The binder covered a face of a bacterial plasmid stabilization protein formed by its N-terminal strand, the helices that follow, and the edge of a C-terminal hairpin. Aromatic and aliphatic side chains lay exposed there among charged ones. The effects described here came from computed structures and interface scoring, not from experiment.

Target sequence: MYKVFPHKKAVKYYESLDDKTARRINKAIDAISRNPLEGLHIKRLRGTHGGKYRYAVGDLRIVYRVNSEEKTVLIEAIGPRGDIYK

Starting binder, 73 residues: SNPERKLPEKNMIDYVLYLSRKVGKKDPEFKKLAKELKEEPTVEKAKEIARKLMKVVSSKSRRILSLWVEGFQ

Two binder helices made the starting contacts. From helix 1, Glu4 and Arg5 formed salt bridges with the target's Arg65 and Glu70, while Leu7, Pro8 and Tyr15 met its His7, Phe5, Val11 and Glu15. From helix 4, Ile64, Leu67, Trp68 and Phe72 covered the target's Phe5, Pro6, Val11 and Tyr14, flanked by the binder's Lys60 and Arg63. All substitutions were in the binder, and each mutant was compared with its parent, the best design up to that point.

## Mutant 1

R5K/K60I was a much poorer predicted binder than the starting design and could not be placed confidently on the target. The binder's Lys60 had lain against the target's Tyr14, Glu15 and Ala22 and hydrogen-bonded to the backbone of Glu15 and Leu17. An isoleucine side chain cannot make those bonds, a plausible cause, although shortening Arg5 may also have disturbed its salt bridge.

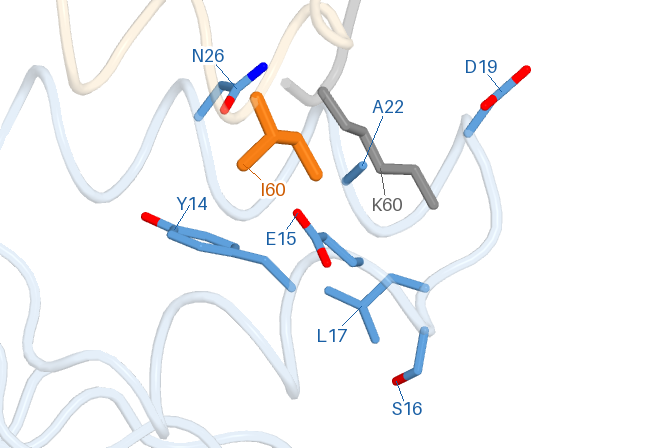
K60I near the target's Tyr14, Glu15, Leu17 and Ala22, with the old side chain gray, the new one orange and target residues blue. The close-ups each come from a single predicted structure, whose polar contacts are dashed; the text follows the consensus of the predictions, so the two can differ.

## Mutant 2

K60E/I64V/L67H/W68L gave a poorer predicted binder. Helix 4 left the patch around the target's Pro6, Val11 and Tyr14 and settled by its Arg65, Asn67 and Leu74, with the new Glu60 close to the like-charged target Glu69. Reversing a charge while shrinking or polarizing three hydrophobic side chains probably removed too much of what held the original pose.

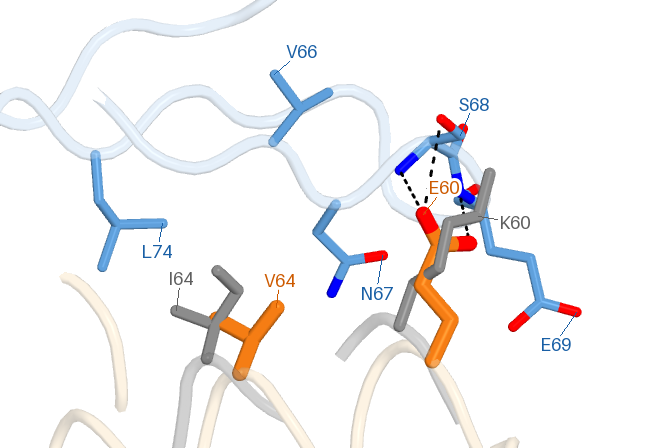
K60E and I64V, with the old binder superposed on the new pose, near the target's Asn67, Ser68, Glu69 and Leu74.

## Mutant 3

With E4H/Y15W, the design became a much poorer predicted binder, with no reliable pose. The binder's Glu4 had paired with the target's Arg65, and Tyr15 had touched the target's Val11 and hydrogen-bonded to its Glu15. Losing the acid or fitting in a bulkier ring could each have contributed.

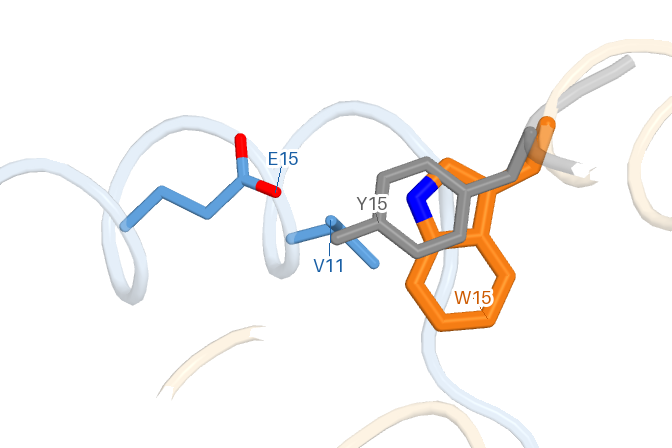
Y15W, superposed on the parent's pose, beside the target's Val11 and Glu15.

## Mutant 4

P8H/L19Y was a much better predicted binder and became the parent. Pro8 had touched only the target's Phe5, whereas His8 also reached its His7 and Leu74. Leu19 had made no consistent contact, but Tyr19 hydrogen-bonded to the target's Glu15. Elsewhere, the binder's Arg63 gained contact with the target's Tyr14, and Trp68 lost contact with its Phe5. Both substitutions extended the reach of helix 1, and either or both may explain the gain.

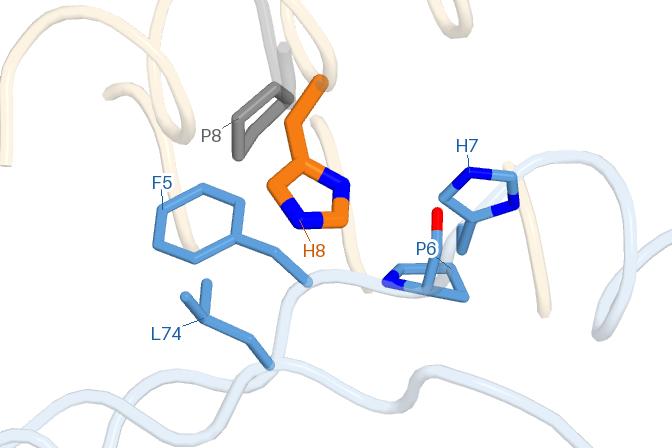
P8H among the target's Phe5, Pro6, His7 and Leu74.

## Mutant 5

K60R/F72T produced a much poorer predicted binder. Arg60 kept the lysine's contacts and added a salt bridge to the target's Asp19, and Thr72 still touched the target's Phe5. The binder's Tyr15 lost its packing against the target's Glu15, but the contacts did not clearly explain so large a drop. Threonine may simply have covered Phe5 less well than an aromatic ring.

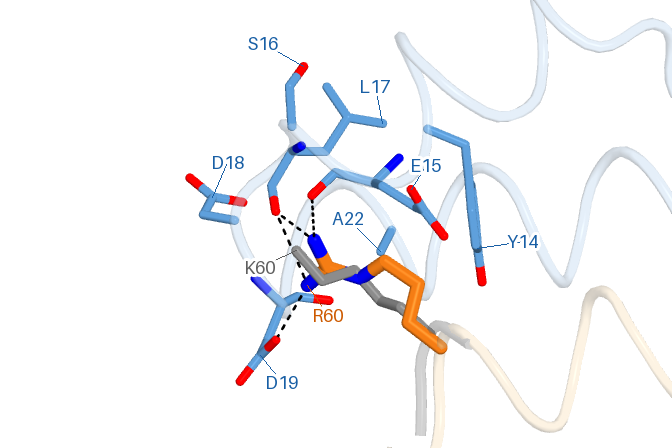
K60R beside the target's Tyr14, Glu15, Leu17, Asp19 and Ala22.

## Mutant 6

W68Y alone made a better predicted binder and was carried forward. Tryptophan had contacted the target's Pro6 and Val11, and tyrosine kept only Pro6, so added contact was not the explanation. The smaller ring may have fitted more comfortably while still offering an aromatic face to the proline.

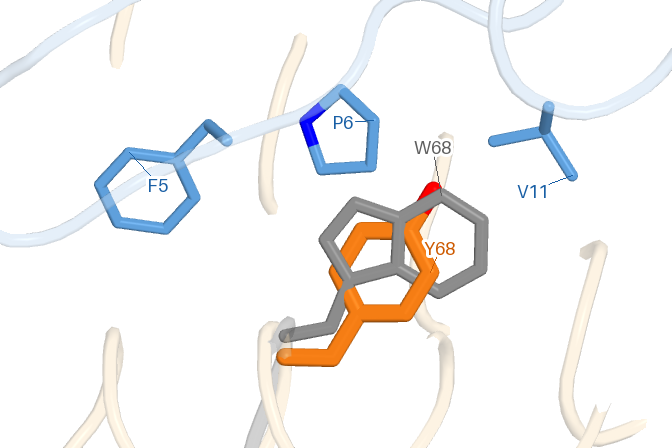
W68Y next to the target's Phe5, Pro6 and Val11.

## Mutant 7

N11Q left predicted binding about the same and was not kept. Asn11 had only grazed the target's Pro6 and Lys8, while the longer glutamine lay against Lys8 and hydrogen-bonded to its backbone. Such a bond may gain little when it merely replaces one to water.

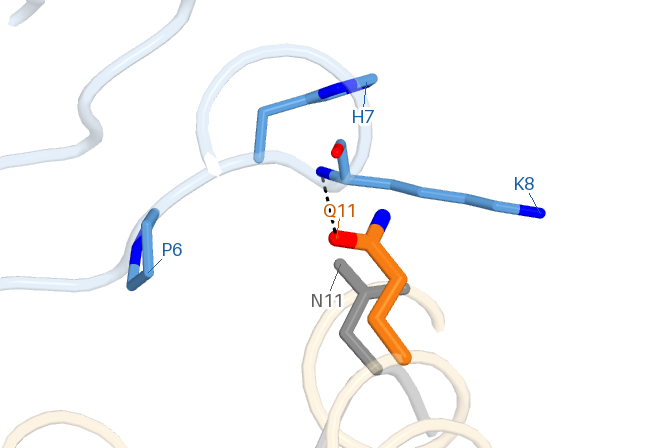
N11Q near the target's Pro6, His7 and Lys8.

## Mutant 8

S1Y/Y15L/E70H/G71V was a much poorer predicted binder. Leu15 touched the target's Lys8 and Val11 but lacked the tyrosine's bond to Glu15. Val71 pressed against the target's Lys3 and Phe5, which glycine had only brushed, while Tyr1 and His70 made no lasting contact. The pose shifted, and the binder's Glu4 traded the target's Arg65 for Asn67. Added bulk at position 71 could have displaced the helix, though it was not tested alone.

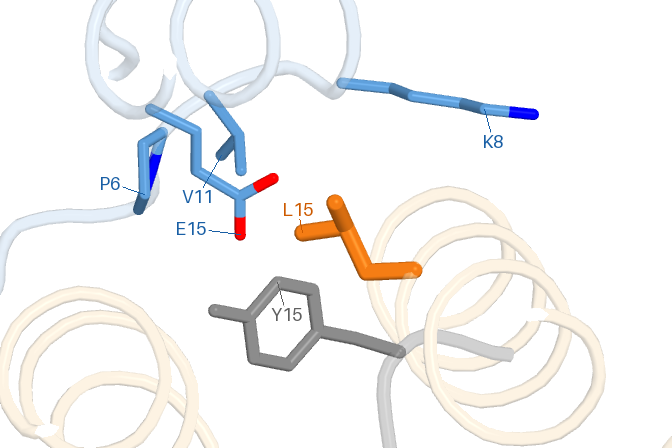
Y15L near the target's Pro6, Lys8, Val11 and Glu15.

## Mutant 9

Y15F/K60F/Y68A/E70L also proved a much poorer predicted binder, and its placement was uncertain. It removed the hydroxyl that bonded to the target's Glu15, the amine that bonded to the target's backbone, and the ring over its Pro6. The binder's Glu70 had hardly touched the target, so the other three losses were likelier causes.

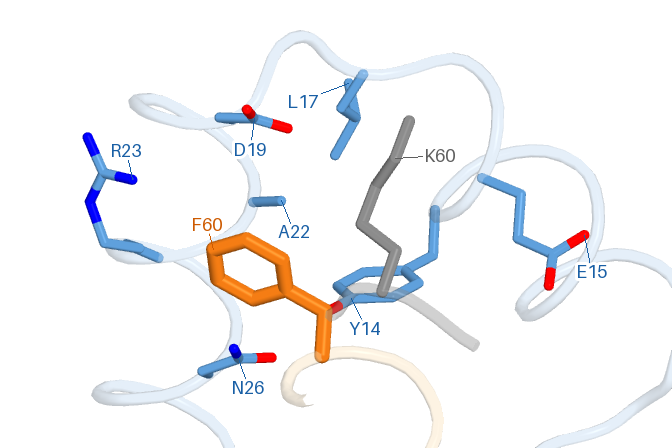
K60F beside the target's Tyr14, Glu15, Leu17 and Ala22.

## Mutant 10

The combination I64V/E70D/F72I/Q73L gave a much poorer predicted binder. Val64 still met the target's Val11 and Tyr14, though with one carbon fewer. Ile72 lost the target's Phe5 and only skimmed Val4, and positions 70 and 73 lost their slight contact with its Lys3. Thinner hydrophobic coverage by helix 4 was a reasonable explanation.

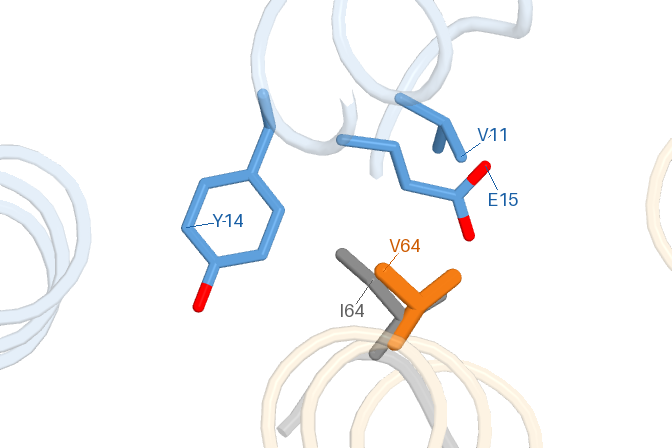
I64V against the target's Val11, Tyr14 and Glu15.

## Mutant 11

D27K was a better predicted binder and became the parent. Neither aspartate nor lysine at this loop position made steady contact with the target. Elsewhere, the binder's Leu7 and Ile64 picked up the target's His7 and Pro6, and Glu4 exchanged its salt bridge with Arg65 for a hydrogen bond to Asn67. The effect was presumably indirect, perhaps through the binder's charge or helix arrangement.

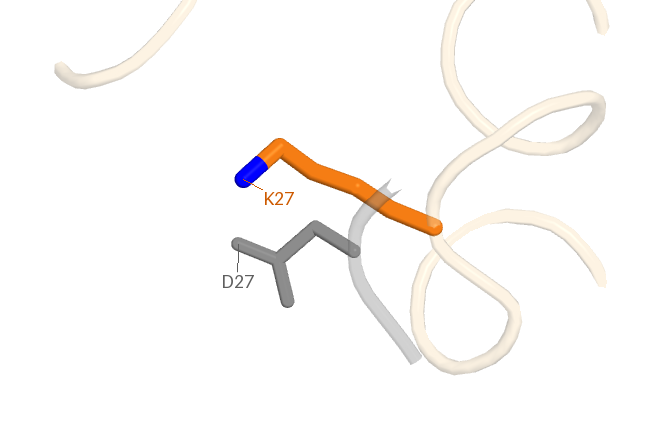
D27K, with no target residue near enough to be drawn.

## Mutant 12

L7Y yielded a poorer predicted binder. Tyr7 kept the leucine's contact with the target's His7 and added a hydrogen bond to it. However, the binder lost the bonds from Glu4 to the target's Asn67 and from Ser61 to its Glu15, along with Tyr19's packing against Glu15. Accommodating the larger ring apparently cost more than the new bond returned.

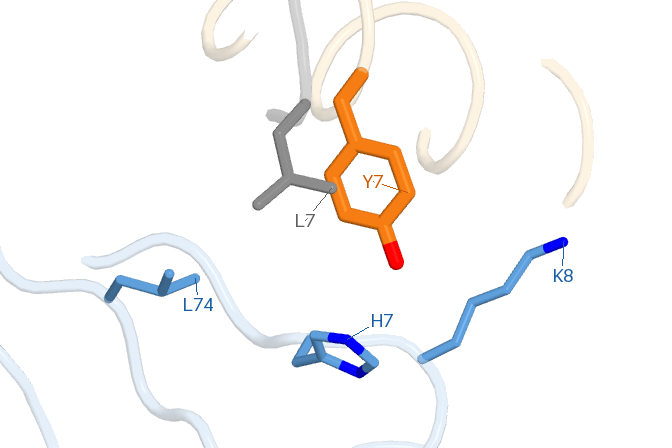
L7Y near the target's His7, Lys8 and Leu74.

## Mutant 13

E4K/S61E/I64A/Q73H was a much poorer predicted binder that found no dependable pose. Glu4 had bonded to the target's Asn67, and Ser61 to its Glu15, where a second glutamate would be expected to repel. Alanine also removed most of the side chain that had covered the target's Pro6, Val11 and Tyr14. Any of these could have mattered.

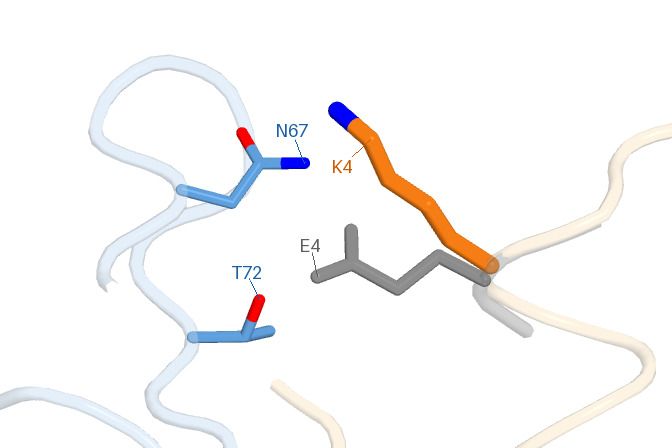
E4K, superposed on the parent's pose, near the target's Asn67 and Thr72.

## Mutant 14

For N11H/K60M/S61N/E70Y, the result was a much poorer predicted binder, again without a trustworthy placement. Methionine resembles lysine in shape but lacks the amine that bonded to the target's Glu15 and Leu17 backbone. Ser61's bond to Glu15 was also at stake, whereas the binder's Asn11 and Glu70 had made only marginal contacts.

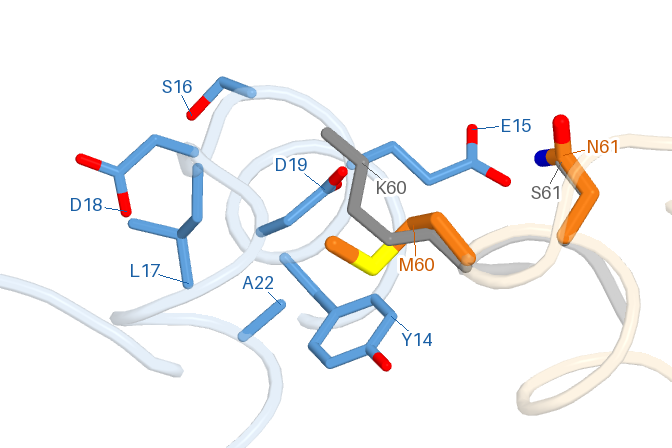
K60M and S61N, superposed on the parent's pose, near the target's Tyr14, Glu15 and Leu17.

## Mutant 15

E4R/Y15H/R63W/E70Y made a much poorer predicted binder. Arg4 lost the bond to the target's Asn67 and sat near its like-charged Arg65. His15 kept the target's Val11 but not Glu15, and Tyr70 remained peripheral. Trp63 lay on the target's Tyr14, Asn26 and Ile29, but lacked the arginine's bond to the Asn26 backbone and its salt bridge to Asp30. Repulsion and lost polar pairing probably both contributed.

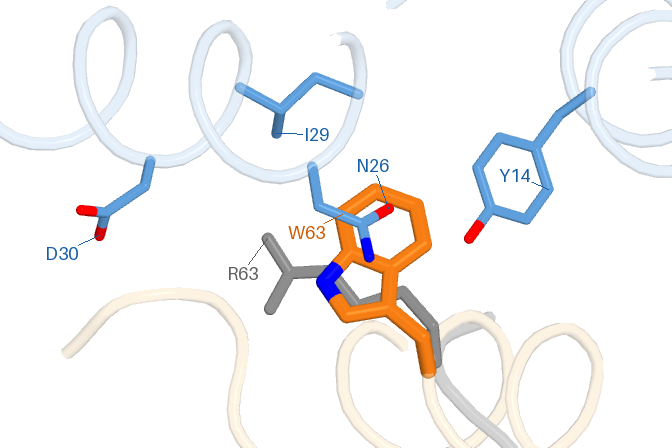
R63W among the target's Tyr14, Asn26, Ile29 and Asp30.

## Mutant 16

R63K/F72I was a poorer predicted binder. Lys63 retained the salt bridge to the target's Asp30 but not the bond to the Asn26 backbone, suggesting that charge alone was not enough here. Ile72 still touched the target's Phe5, though without an aromatic face, and could equally have been responsible. The binder's Glu4, Leu7 and Ser61 also lost contacts.

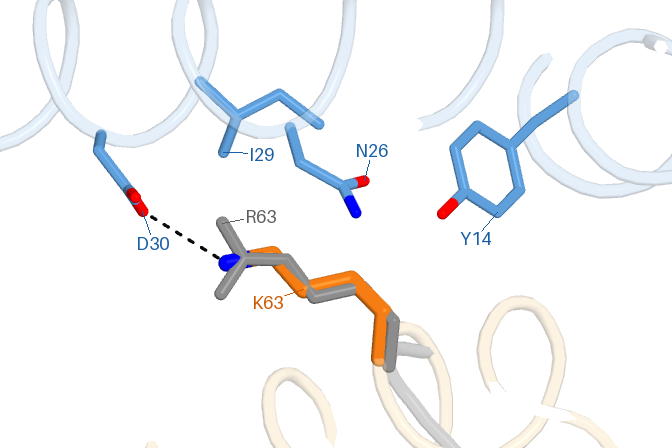
R63K beside the target's Tyr14, Asn26, Ile29 and Asp30.

## Mutant 17

R5M/E9A/Y15T/R63Y gave a better predicted binder and became the parent. Tyr63 hydrogen-bonded to both the target's Asp30 and its Asn26 backbone, as arginine had, and exchanged contact with Tyr14 for Ile29. Thr15 kept the target's Val11 but gave up Glu15, so that bond was evidently dispensable. Met5 only brushed the target's Phe5, and Ala9 made no contact. The binder's Asn11 and Asp14 newly engaged the target's Lys8, although its Lys10 also approached that positive charge. Tyr63 offered an attractive explanation, but no substitution was isolated.

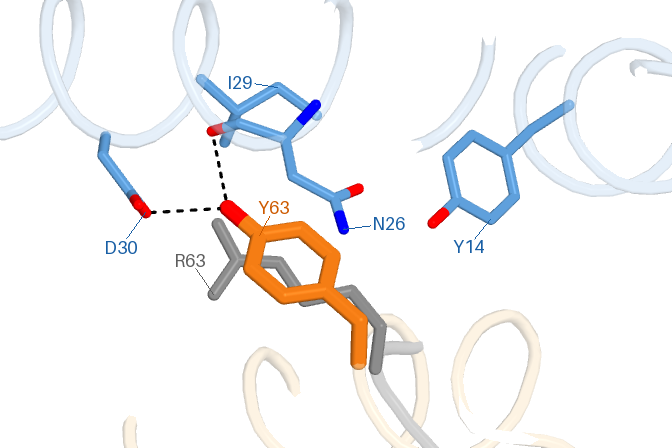
R63Y with the target's Tyr14, Asn26, Ile29 and Asp30.

## Mutant 18

K22E was neither a better nor a poorer predicted binder, and the parent stayed. Lys22 had only just reached the target's Glu15, and glutamate made no steady contact. The position was probably too peripheral for its charge to matter.

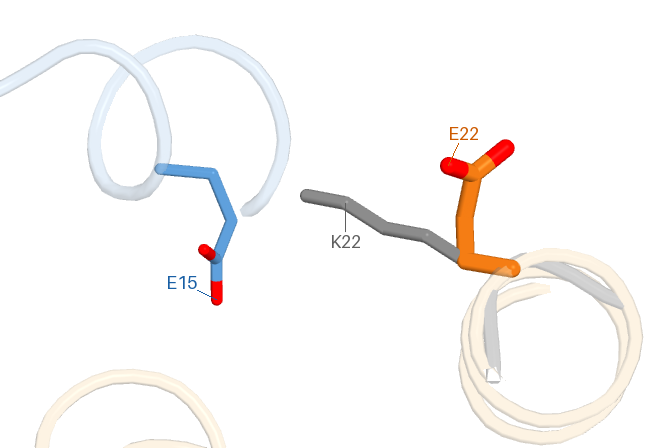
K22E near the target's Glu15.

## Mutant 19

N11Y/Y19L was about as good a predicted binder as its parent and was not adopted. Tyr11 gave up the bond to the target's Lys8 backbone but spread across its Phe5, Pro6, His7 and Leu74 and bonded to Glu76. Leu19 lost the tyrosine's bond to the target's Glu15, and the binder's Asp14 lost its salt bridge to Lys8. Gains and losses may have cancelled.

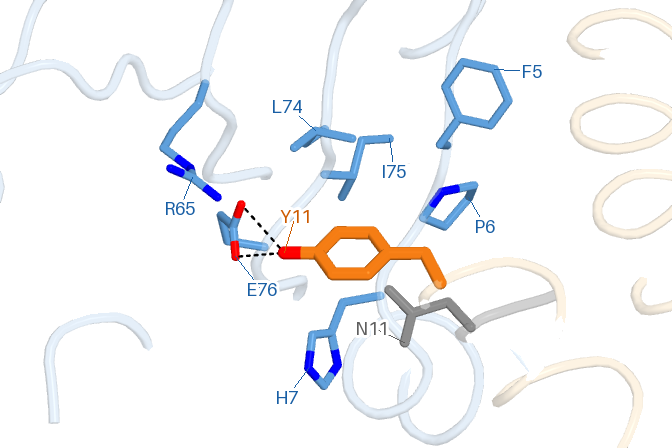
N11Y among the target's Phe5, Pro6, His7, Leu74 and Glu76.

## What the target favored

The best design was mutant 17, carrying R5M/P8H/E9A/Y15T/L19Y/D27K/R63Y/W68Y. It was a much better predicted binder than the start, with a confidently modelled interface.

Final sequence: SNPEMKLHAKNMIDTVLYYSRKVGKKKPEFKKLAKELKEEPTVEKAKEIARKLMKVVSSKSRYILSLYVEGFQ

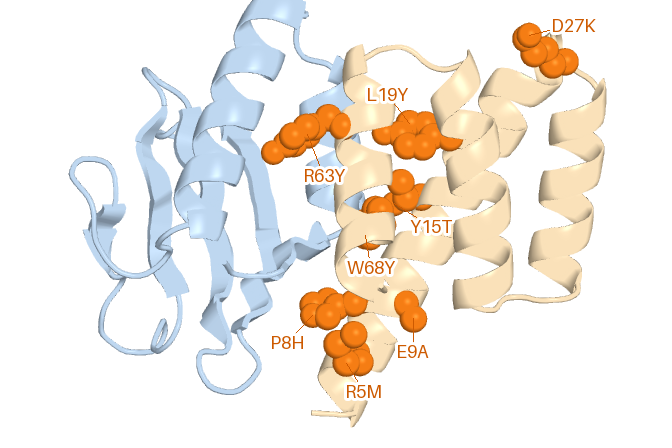
The final complex, with the target pale blue, the binder pale orange and side chains that differ from the start as orange spheres.

The predictions favored a hydrophobic center on helix 4: Ile64 against the target's Val11 and Tyr14, Leu67 against its Val4, Pro6 and Ile29, and Phe72 on its Phe5. At position 68, tyrosine outperformed tryptophan, and in the final model it both covered the target's Pro6 and bonded to its backbone.

Around that center, they favored hydrogen-bond donors: Lys60 for the backbone of the target's Glu15 and Leu17, Ser61 and Tyr19 for Glu15, and tyrosine or arginine at 63 for both Asp30 and the Asn26 backbone. Helix 1 was well served by Glu4 near the target's Asn67, His8 on its Phe5 and Leu74, and Asp14 paired with its Lys8. Threonine sufficed at 15, and positions 11 and 22 tolerated change.

The predictions argued against tyrosine at 7, a positive charge at 4, smaller side chains at 64, nonaromatic ones at 72, and any tested replacement of Lys60. Of these, only L7Y was tested alone, so the others remain inferences from combined substitutions. An added hydrogen bond or salt bridge was no guarantee of a better predicted binder, particularly when existing contacts were lost with it.